The target is an RNA pseudouridine synthase from Planctomycetota; the sequence shown may be one domain of it.

Target sequence: MHEPRVLFERSGVIALAKPPGLATQAPPGIDSVERWLRGRLAPGAYLGIPHRLDRAVSGVLLMAATPRAARQLSRQFERRLVAKHYLAIVECRGDLPPSAAGAEWHDQVVKVPDEARARLADAAEGKLALTVARTLAADVPAAGRAILGLEPRTGRMHQLRLQAAARGLPIVGDRLYDPAADTDWSGPAAEAGIEPPIALHAWRIGFRDPDTGADVVAEVPLPDSWPAPARAAVS
Starting binder, a nanobody: QVQLQESGGGLVQAGGSLRLSCKASGITFSIYIMTWYRQAPGKERELVALISRAGVTDTVDSVKGRFTISRDNVQNTVYLEMNNLKPEDTAVYYCNASAPGKWRDYWGQGTQVTVSS

Folding the sequences together gives this model.
């Protein structure tokens, strides 16, 4: 089992590597990145959480050690000033997006009431989900799979997972949005009724330093659990 | 070199209209997502309206129904049609261009819009 890792702390921002299968936040008594970090801070220390990654998703996560950093980061997310770059391994059951210019994925998305999932919706019902998708490597890590670079411009529930599956490019291991998902990606954790890890990684996040306004990029390398050909294709 | 040049700002009375333009050069305009932001005095810069590569638009609630974003990929220009202007719309309006795979967006220098009551 992998724990979170602190990448750096600056200007009240704590940049973390979130392992797949660990929630960002959870009810008391359930493990999460928040719980893990609070156990390493002084009792009563401030901790702000301006954004979240899905339990199944690995990668860079920003938290705030001060109320000022929390406000500044939250405003950047709300005003769409944060650049987010994801990597995914997908099953190739549909056409791959172009490698250079990418393809624009735009859909209307709505949360399914009383369920931890989303679905595509008609324009009158849903909210815009916009992603630019690029093929980074075809037939990697194996024939019938590919590595995509995904750059969401909106932050709807399960946006990347839902949009990829809708195009015949479901993220490997995503049993929620791919009925045909292979169970071998996730391993034994899936048997505990916990949503298993998927091949989706929050690779890099670009934001403004809350104190100085300087551009900052935080990056989490692909996890060792990803196949070596996939890790090599994006290094 | 990339340049974004805003124009069309000015002084207008409440209830009036303005049309902002942003002409782009040095980029393959058709693959860029174009956004208008604004920054009022003493406030943070905020998104106003976005137009995707495919022409899909997203407009913030405070200006929905009053502002319309559009693009002309032949003339490499994005527009913001602003109607029924209110004093709270007073701001510097900035054009923004986002490219696939790039960490930094391109920004124009801004154009002042002042709405008097």

Structures and effects here are all computed, none measured: each reported effect rests on an interface score from a structure prediction model. Residues are numbered sequentially along each chain.

The first mutant carries Asp58Asn, in the binder's second CDR loop. Asp58 forms a salt bridge with the target's Arg80 and packs against its Leu128. Predicted affinity falls sharply, and the starting design remains the working design. The model gives no reliable placement for Asn58, so there are no new contacts to read. Asn is nearly the same size as Asp but uncharged, so the likely loss is the charge pairing with Arg80.

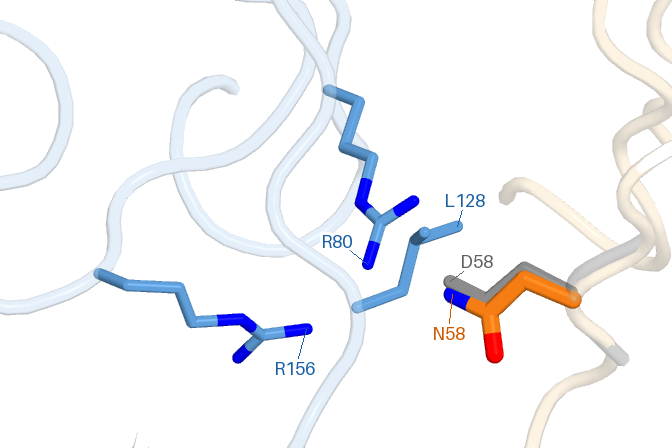
Close-up of Asp58Asn, with the old side chain in gray, the new one in orange and the target's Arg80, Leu128 and Arg156 in blue. The close-ups each come from a single predicted structure, whose polar contacts are dashed; the text goes by what most predictions agree on, which may be fewer bonds.

The next mutation is Pro100Trp, in the third CDR loop, where Pro100 rests on the target's Val132. With Trp there, predicted affinity falls, and the working design is unchanged. Trp100 still meets Val132 and adds contacts with Arg134, Gly149 and Glu151. More contact does not help here, perhaps because so large a side chain is hard to fit at this spot.

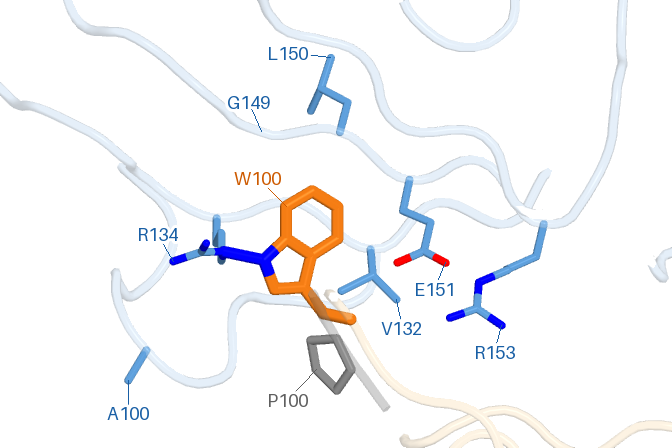
Close-up of Pro100Trp with the target's Ala100, Val132, Arg134, Gly149, Leu150, Glu151 and Arg153.

Asp58Thr returns to the second CDR loop and the residue that pairs with the target's Arg80 and touches Leu128. Again predicted affinity falls sharply, and the mutant is dropped. Its interface cannot be modelled with confidence. Thr, like Asn, has no charge to offer Arg80, which fits the earlier result at this position.

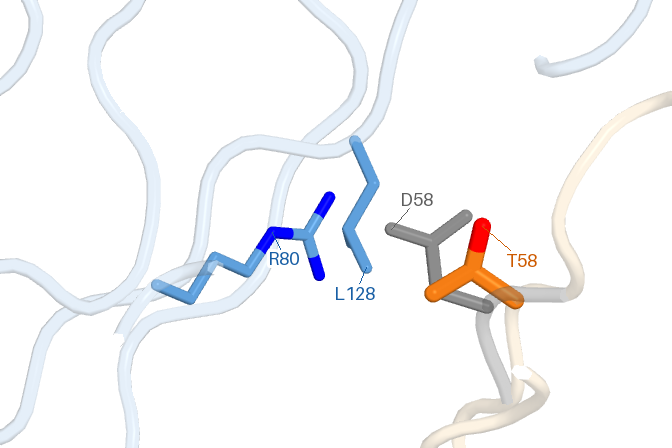
Close-up of Asp58Thr with the target's Arg80 and Leu128.

A double mutant combines Arg53Asp and Pro100Ser. The side chain of Arg53, in the second CDR loop, hydrogen-bonds to the backbone of the target's Ala101 and Gly102, while its own backbone bonds to Glu104. Pro100 packs on Val132. Predicted affinity falls sharply, and the working design stays put. No dependable pose emerges. Asp53 would bring negative charge close to the target's Glu104, a plausible source of repulsion, but the two mutations cannot be told apart.

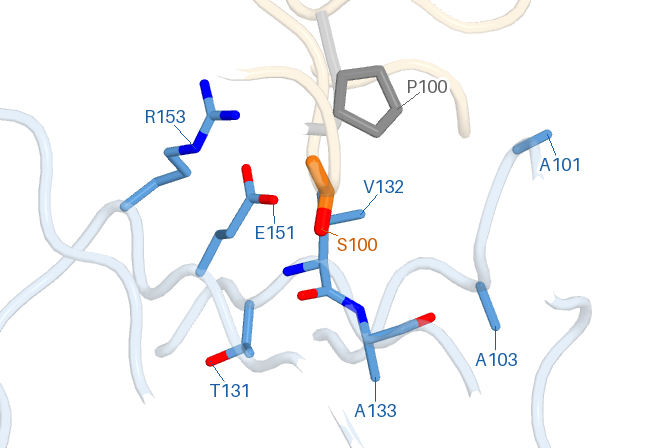
Close-up of Pro100Ser, laid onto the earlier design's pose, with the target's Ala101, Ala103, Thr131, Val132, Ala133, Glu151 and Arg153.

Four mutations come together next: Ile31Leu, Arg53Val, Asp58Glu and Ala99Pro. Ile31, in the first CDR loop, only grazes the target's Ala101, and Ala99, in the third, makes equally slight contact with Glu151 and Arg153. Arg53 and Asp58 hold the polar contacts already described. For this mutant predicted affinity falls sharply, so none of the four is kept. The model cannot settle on an interface. Val53 cannot replace the hydrogen bonds of Arg's side chain, which may be part of the trouble, though the blame remains shared.

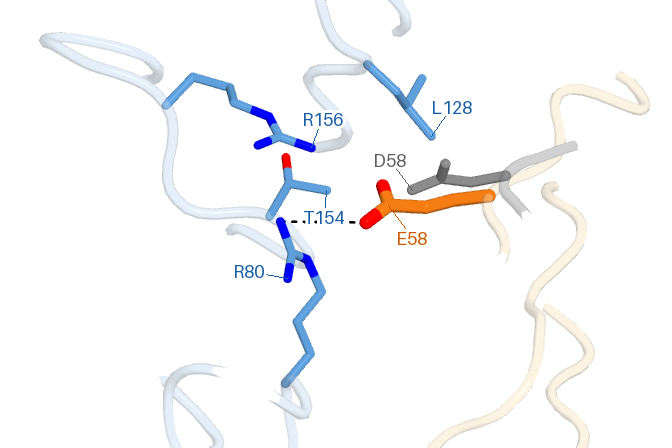
Close-up of Asp58Glu with the target's Arg80, Leu128, Thr154 and Arg156.

Pro100Lys puts a long, charged side chain where Pro100 touches the target's Val132. Predicted affinity falls sharply, and Pro100 stays. Lys100 has no trustworthy position in the model. A flexible, positively charged side chain is probably a poor partner for nonpolar Val132.

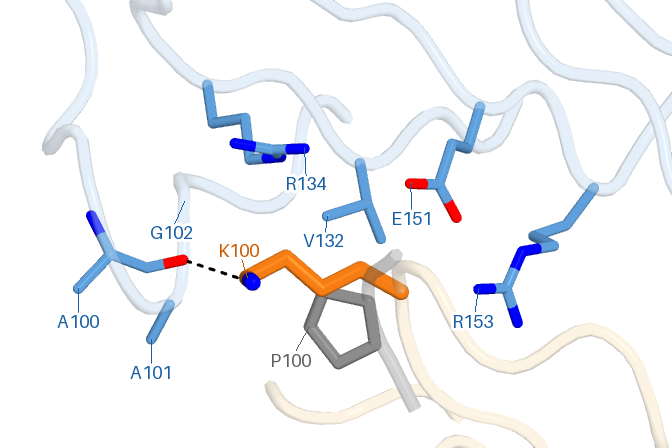
Close-up of Pro100Lys with the target's Ala100, Ala101, Gly102, Val132, Arg134, Glu151 and Arg153.

Ile33Leu is a subtle mutation in the first CDR loop. Ile33 packs on the target's Leu130 and Arg153. Predicted affinity rises, and the mutant becomes the working design. Leu33 keeps Arg153 but no longer counts Leu130 among its contacts. Elsewhere, the binder's Glu44 now packs on Arg79 and its Leu50 on Arg80, while the backbone bond from Ala54 to Glu104 disappears. Leu has the same size as Ile but a different branching, which may let the neighbors settle differently; the contacts alone do not fully explain the gain.

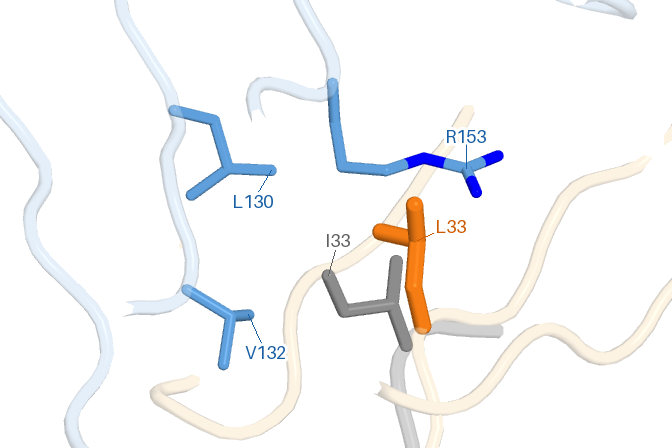
Close-up of Ile33Leu with the target's Leu130, Val132 and Arg153.

Trp103Ile and Arg104Phe arrive together in the third CDR loop. Trp103 packs on the target's Ala83, His85, Arg204, Ile205, Gly206 and Val217; Arg104 forms a salt bridge with Asp215. Predicted affinity rises sharply, and both mutations are carried forward. Ile103 keeps all of Trp's contacts except Ile205. Phe104 gives up the salt bridge and packs on Gly206, Asp215, Val216 and Val217. The side chain of Tyr37 also gains a hydrogen bond to the backbone of Arg80, and Ala54 recovers its backbone bond to Glu104. Nonpolar side chains plausibly suit a surface that includes two valines, but this pair does not show which mutation matters more.

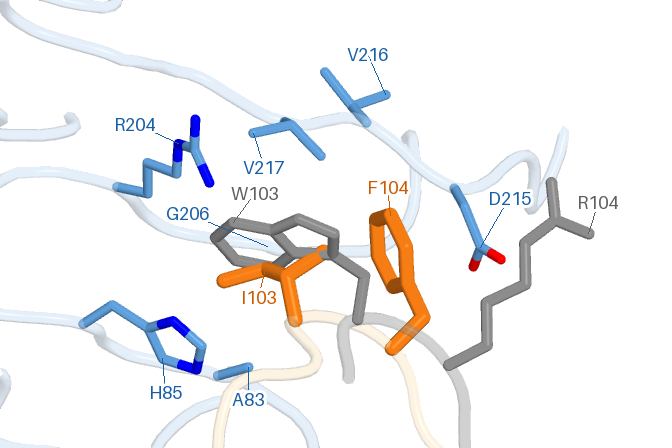
Close-up of Trp103Ile and Arg104Phe with the target's Ala83, His85, Arg204, Gly206, Asp215, Val216 and Val217.

Ser52Tyr enlarges a small residue in the second CDR loop. Ser52 hydrogen-bonds to the target's Glu104 and packs on Leu130. Predicted affinity falls sharply, and Ser52 is retained. Tyr52 still packs on both residues, but the hydrogen bond is gone, and nearby Val56 loses its contact with Leu128. Tyr's bulk is the likely problem.

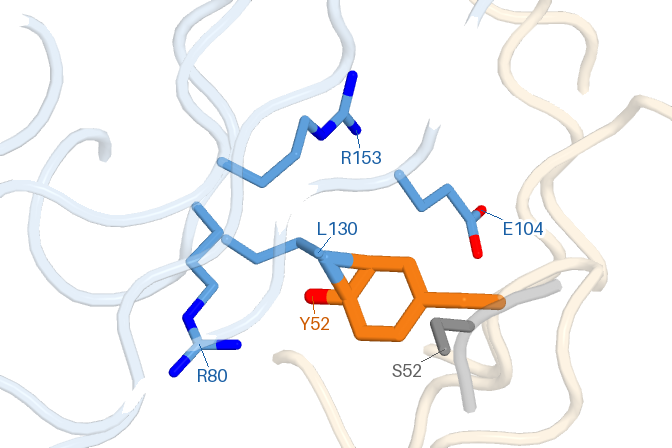
Close-up of Ser52Tyr with the target's Arg80, Glu104, Leu130 and Arg153.

Another mutant joins Leu33Ala, Pro100Ile, Gly101Leu and Phe104His. In the working design Leu33 packs on the target's Arg153, Pro100 on Ala101 and Val132, and Phe104 on Gly206, Asp215, Val216 and Val217, while the backbone of Gly101 bonds to Glu151. Predicted affinity falls sharply, and all four mutations are left behind. The model offers no firm pose. Leu101 adds bulk where the binder's backbone lies close to the target, one possible cause among four.

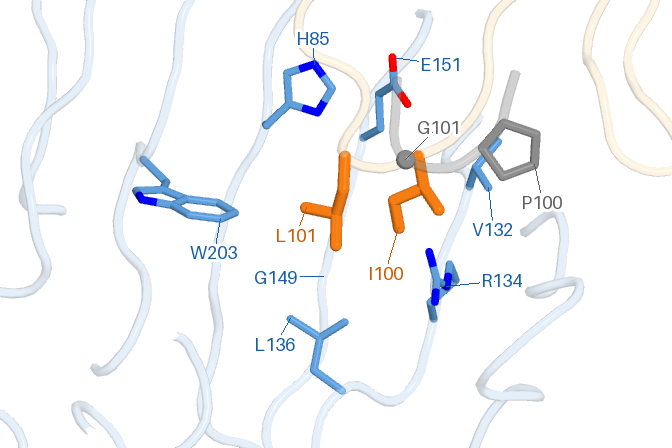
Close-up of Pro100Ile and Gly101Leu with the target's His85, Val132, Arg134, Leu136, Gly149, Glu151 and Trp203.

Leu50Ala, Ser52Ala, Asp58Gly and Ile103Ser trim four contact residues at once. Leu50 packs on the target's Arg80; Ser52 bonds to Glu104 and touches Leu130; Asp58 pairs with Arg80 and touches Leu128; Ile103 packs on Ala83, His85, Arg204, Gly206 and Val217. Predicted affinity falls sharply, leaving the working design as it was. Here too the modelled interface is unreliable. Gly58 has no charge for Arg80, in line with the single mutants at that position, but the other three losses may count as well.

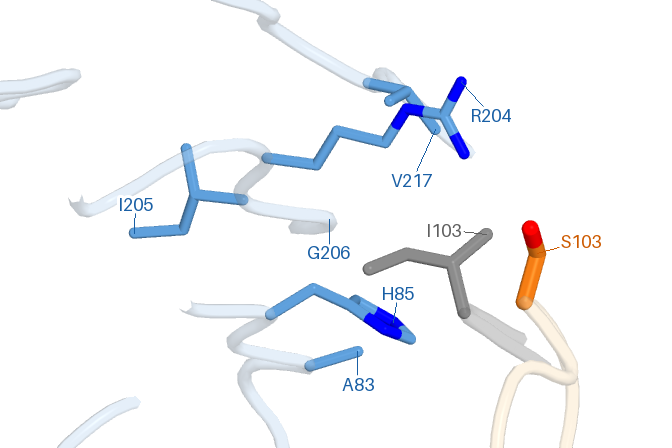
Close-up of Ile103Ser with the target's Ala83, His85, Arg204, Ile205, Gly206 and Val217.

Phe104Thr tests the aromatic ring by itself. Phe104 packs on the target's Gly206, Asp215, Val216 and Val217. Predicted affinity holds about level, and the working design keeps Phe104. Thr104 makes no steady contact with the target. The backbone bond from Ala54 to Glu104 goes too, along with Ile103's contact with Gly206 and Trp107's with Leu81. Nothing in the contacts explains why these losses cost so little.

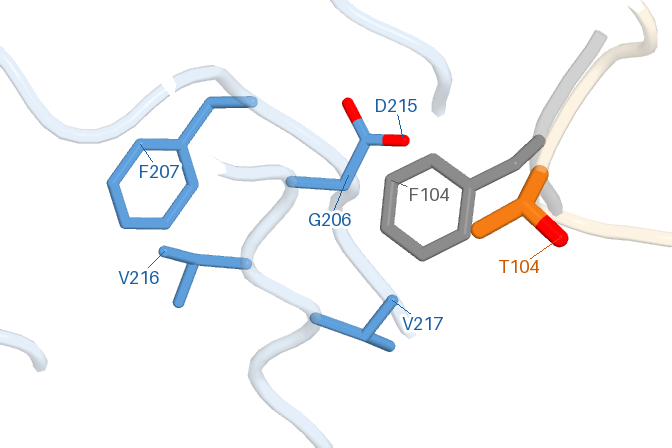
Close-up of Phe104Thr with the target's Gly206, Phe207, Asp215, Val216 and Val217.

Ser52Asn, Thr59Ser, Lys102Gln and Asp105Asn form the next set. Ser52 bonds to the target's Glu104 and packs on Leu130, and Lys102 makes a backbone hydrogen bond to His85. Thr59 and Asp105 have no steady contact. Predicted affinity rises, and the mutant becomes the working design. Asn52 both bonds to and packs on Glu104, the backbone of Ser59 bonds to Gln108, and Gln102 keeps the bond to His85. The binder also shifts: Leu33 moves from Arg153 to Glu104, and the side chain of Tyr37 now bonds to the backbone of Arg153 instead of Arg80. Asn is polar enough to keep the link to Glu104 and has more surface to pack with, a likely help, but the credit belongs to the group.

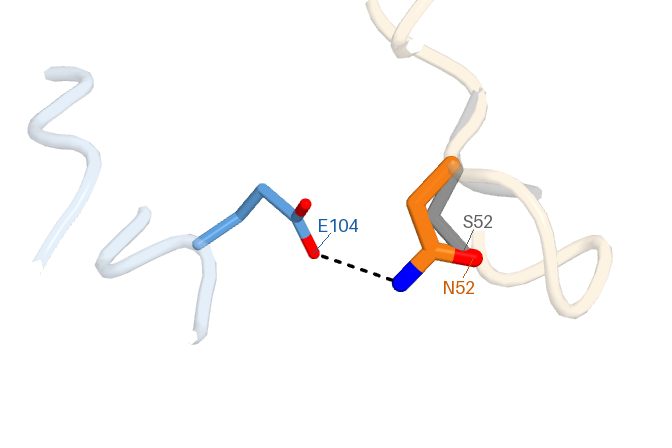
Close-up of Ser52Asn, with the old binder laid onto the new pose, and the target's Glu104.

Phe104Tyr adds a single hydroxyl to the ring, which in the shifted pose packs on the target's Gly206, Phe207, Asp215 and Val217. Predicted affinity falls sharply, and Phe104 remains. Tyr104 cannot be placed with confidence. Since the smaller, also polar Thr was neutral in the earlier pose, polarity alone seems an insufficient reason; the ring's tip may have no room for the extra group.

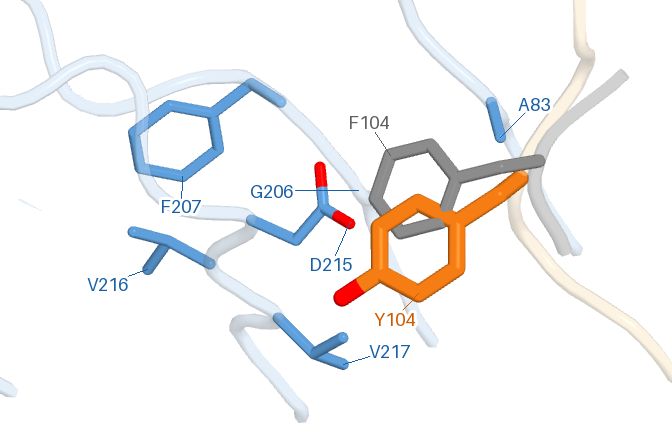
Close-up of Phe104Tyr with the target's Ala83, Gly206, Phe207, Asp215, Val216 and Val217.

Leu50Met, Asn52Thr, Gln102Glu and Ile103Val are made together. Leu50 packs on the target's His106 and Leu130, Asn52 bonds to and packs on Glu104, Gln102 makes its backbone bond to His85, and Ile103 packs on Val217. Predicted affinity falls sharply, and the working design stands. Met50 keeps only Leu130, and Val103 touches His85 rather than Val217. Thr52 still bonds to Glu104, and Glu102 to His85. The pose shifts again, returning Leu33 to Arg153. Val is shorter than Ile, which may explain the lost contact with Val217, but no single mutation can be blamed.

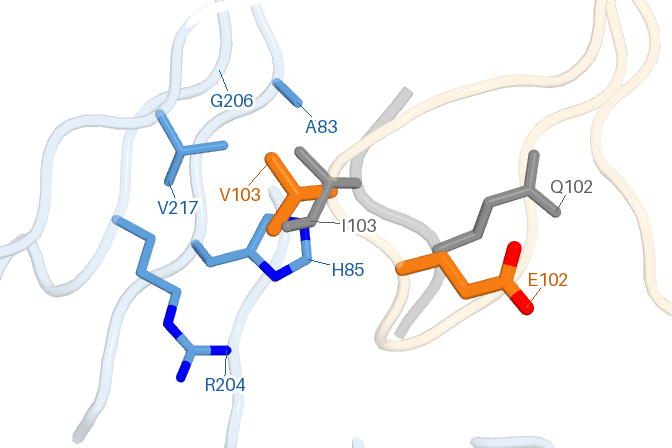
Close-up of Ile103Val and Gln102Glu with the target's Ala83, His85, Arg204, Gly206 and Val217.

The best design overall is therefore the mutant that introduced Asn52, Ser59, Gln102 and Asn105, on top of Leu33, Ile103 and Phe104. Its predicted affinity is far above that of the starting design.

Final binder: QVQLQESGGGLVQAGGSLRLSCKASGITFSIYLMTWYRQAPGKERELVALINRAGVTDSVDSVKGRFTISRDNVQNTVYLEMNNLKPEDTAVYYCNASAPGQIFNYWGQGTQVTVSS

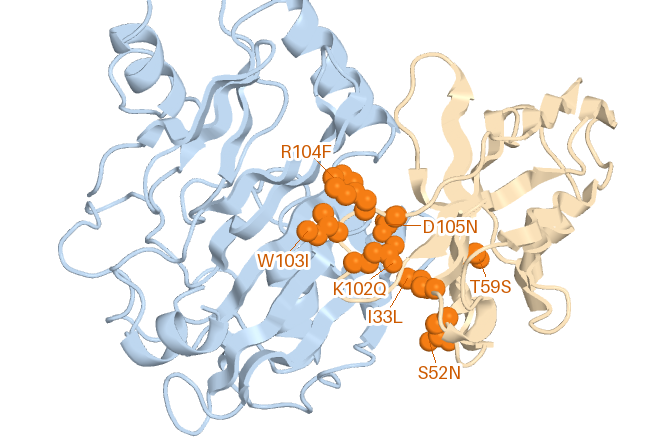
The whole final complex, with the target in pale blue, the binder in pale orange and the side chains that differ from the start as orange spheres.

For this target, the predictions favor a negative charge at position 58 and a compact Pro at 100. Asp58 faces the target's Arg80 in the early pose and His106 in the final one; Asn and Thr each fail there alone, while Glu and Gly fail only in groups. Pro100 sits against Ala101, Val132 and Arg134, and both Trp and Lys do worse. Position 52 calls for a small polar side chain that reaches Glu104: Ser and Asn serve, Tyr does not, and Thr's part in a losing group is unclear.

Nonpolar side chains are favored at 33, 50 and 103. Leu33 is preferred to Ile, while the cases for Leu50 and Ile103 rest on grouped mutations. At 104, beside Gly206, Phe207 and Val217, Phe does well, Thr matches it in the earlier pose, and Tyr is best avoided. Arg53 looks worth keeping, though it was changed only in company. Gly101 and Gln102 meet Glu151 and His85 through their backbones, so the loop's path probably matters there more than the side chain.

What to avoid, as far as the predictions go, is losing the charge at 58, placing bulk at 52 or 100, and changing several contact residues at once when the aim is to learn which one matters.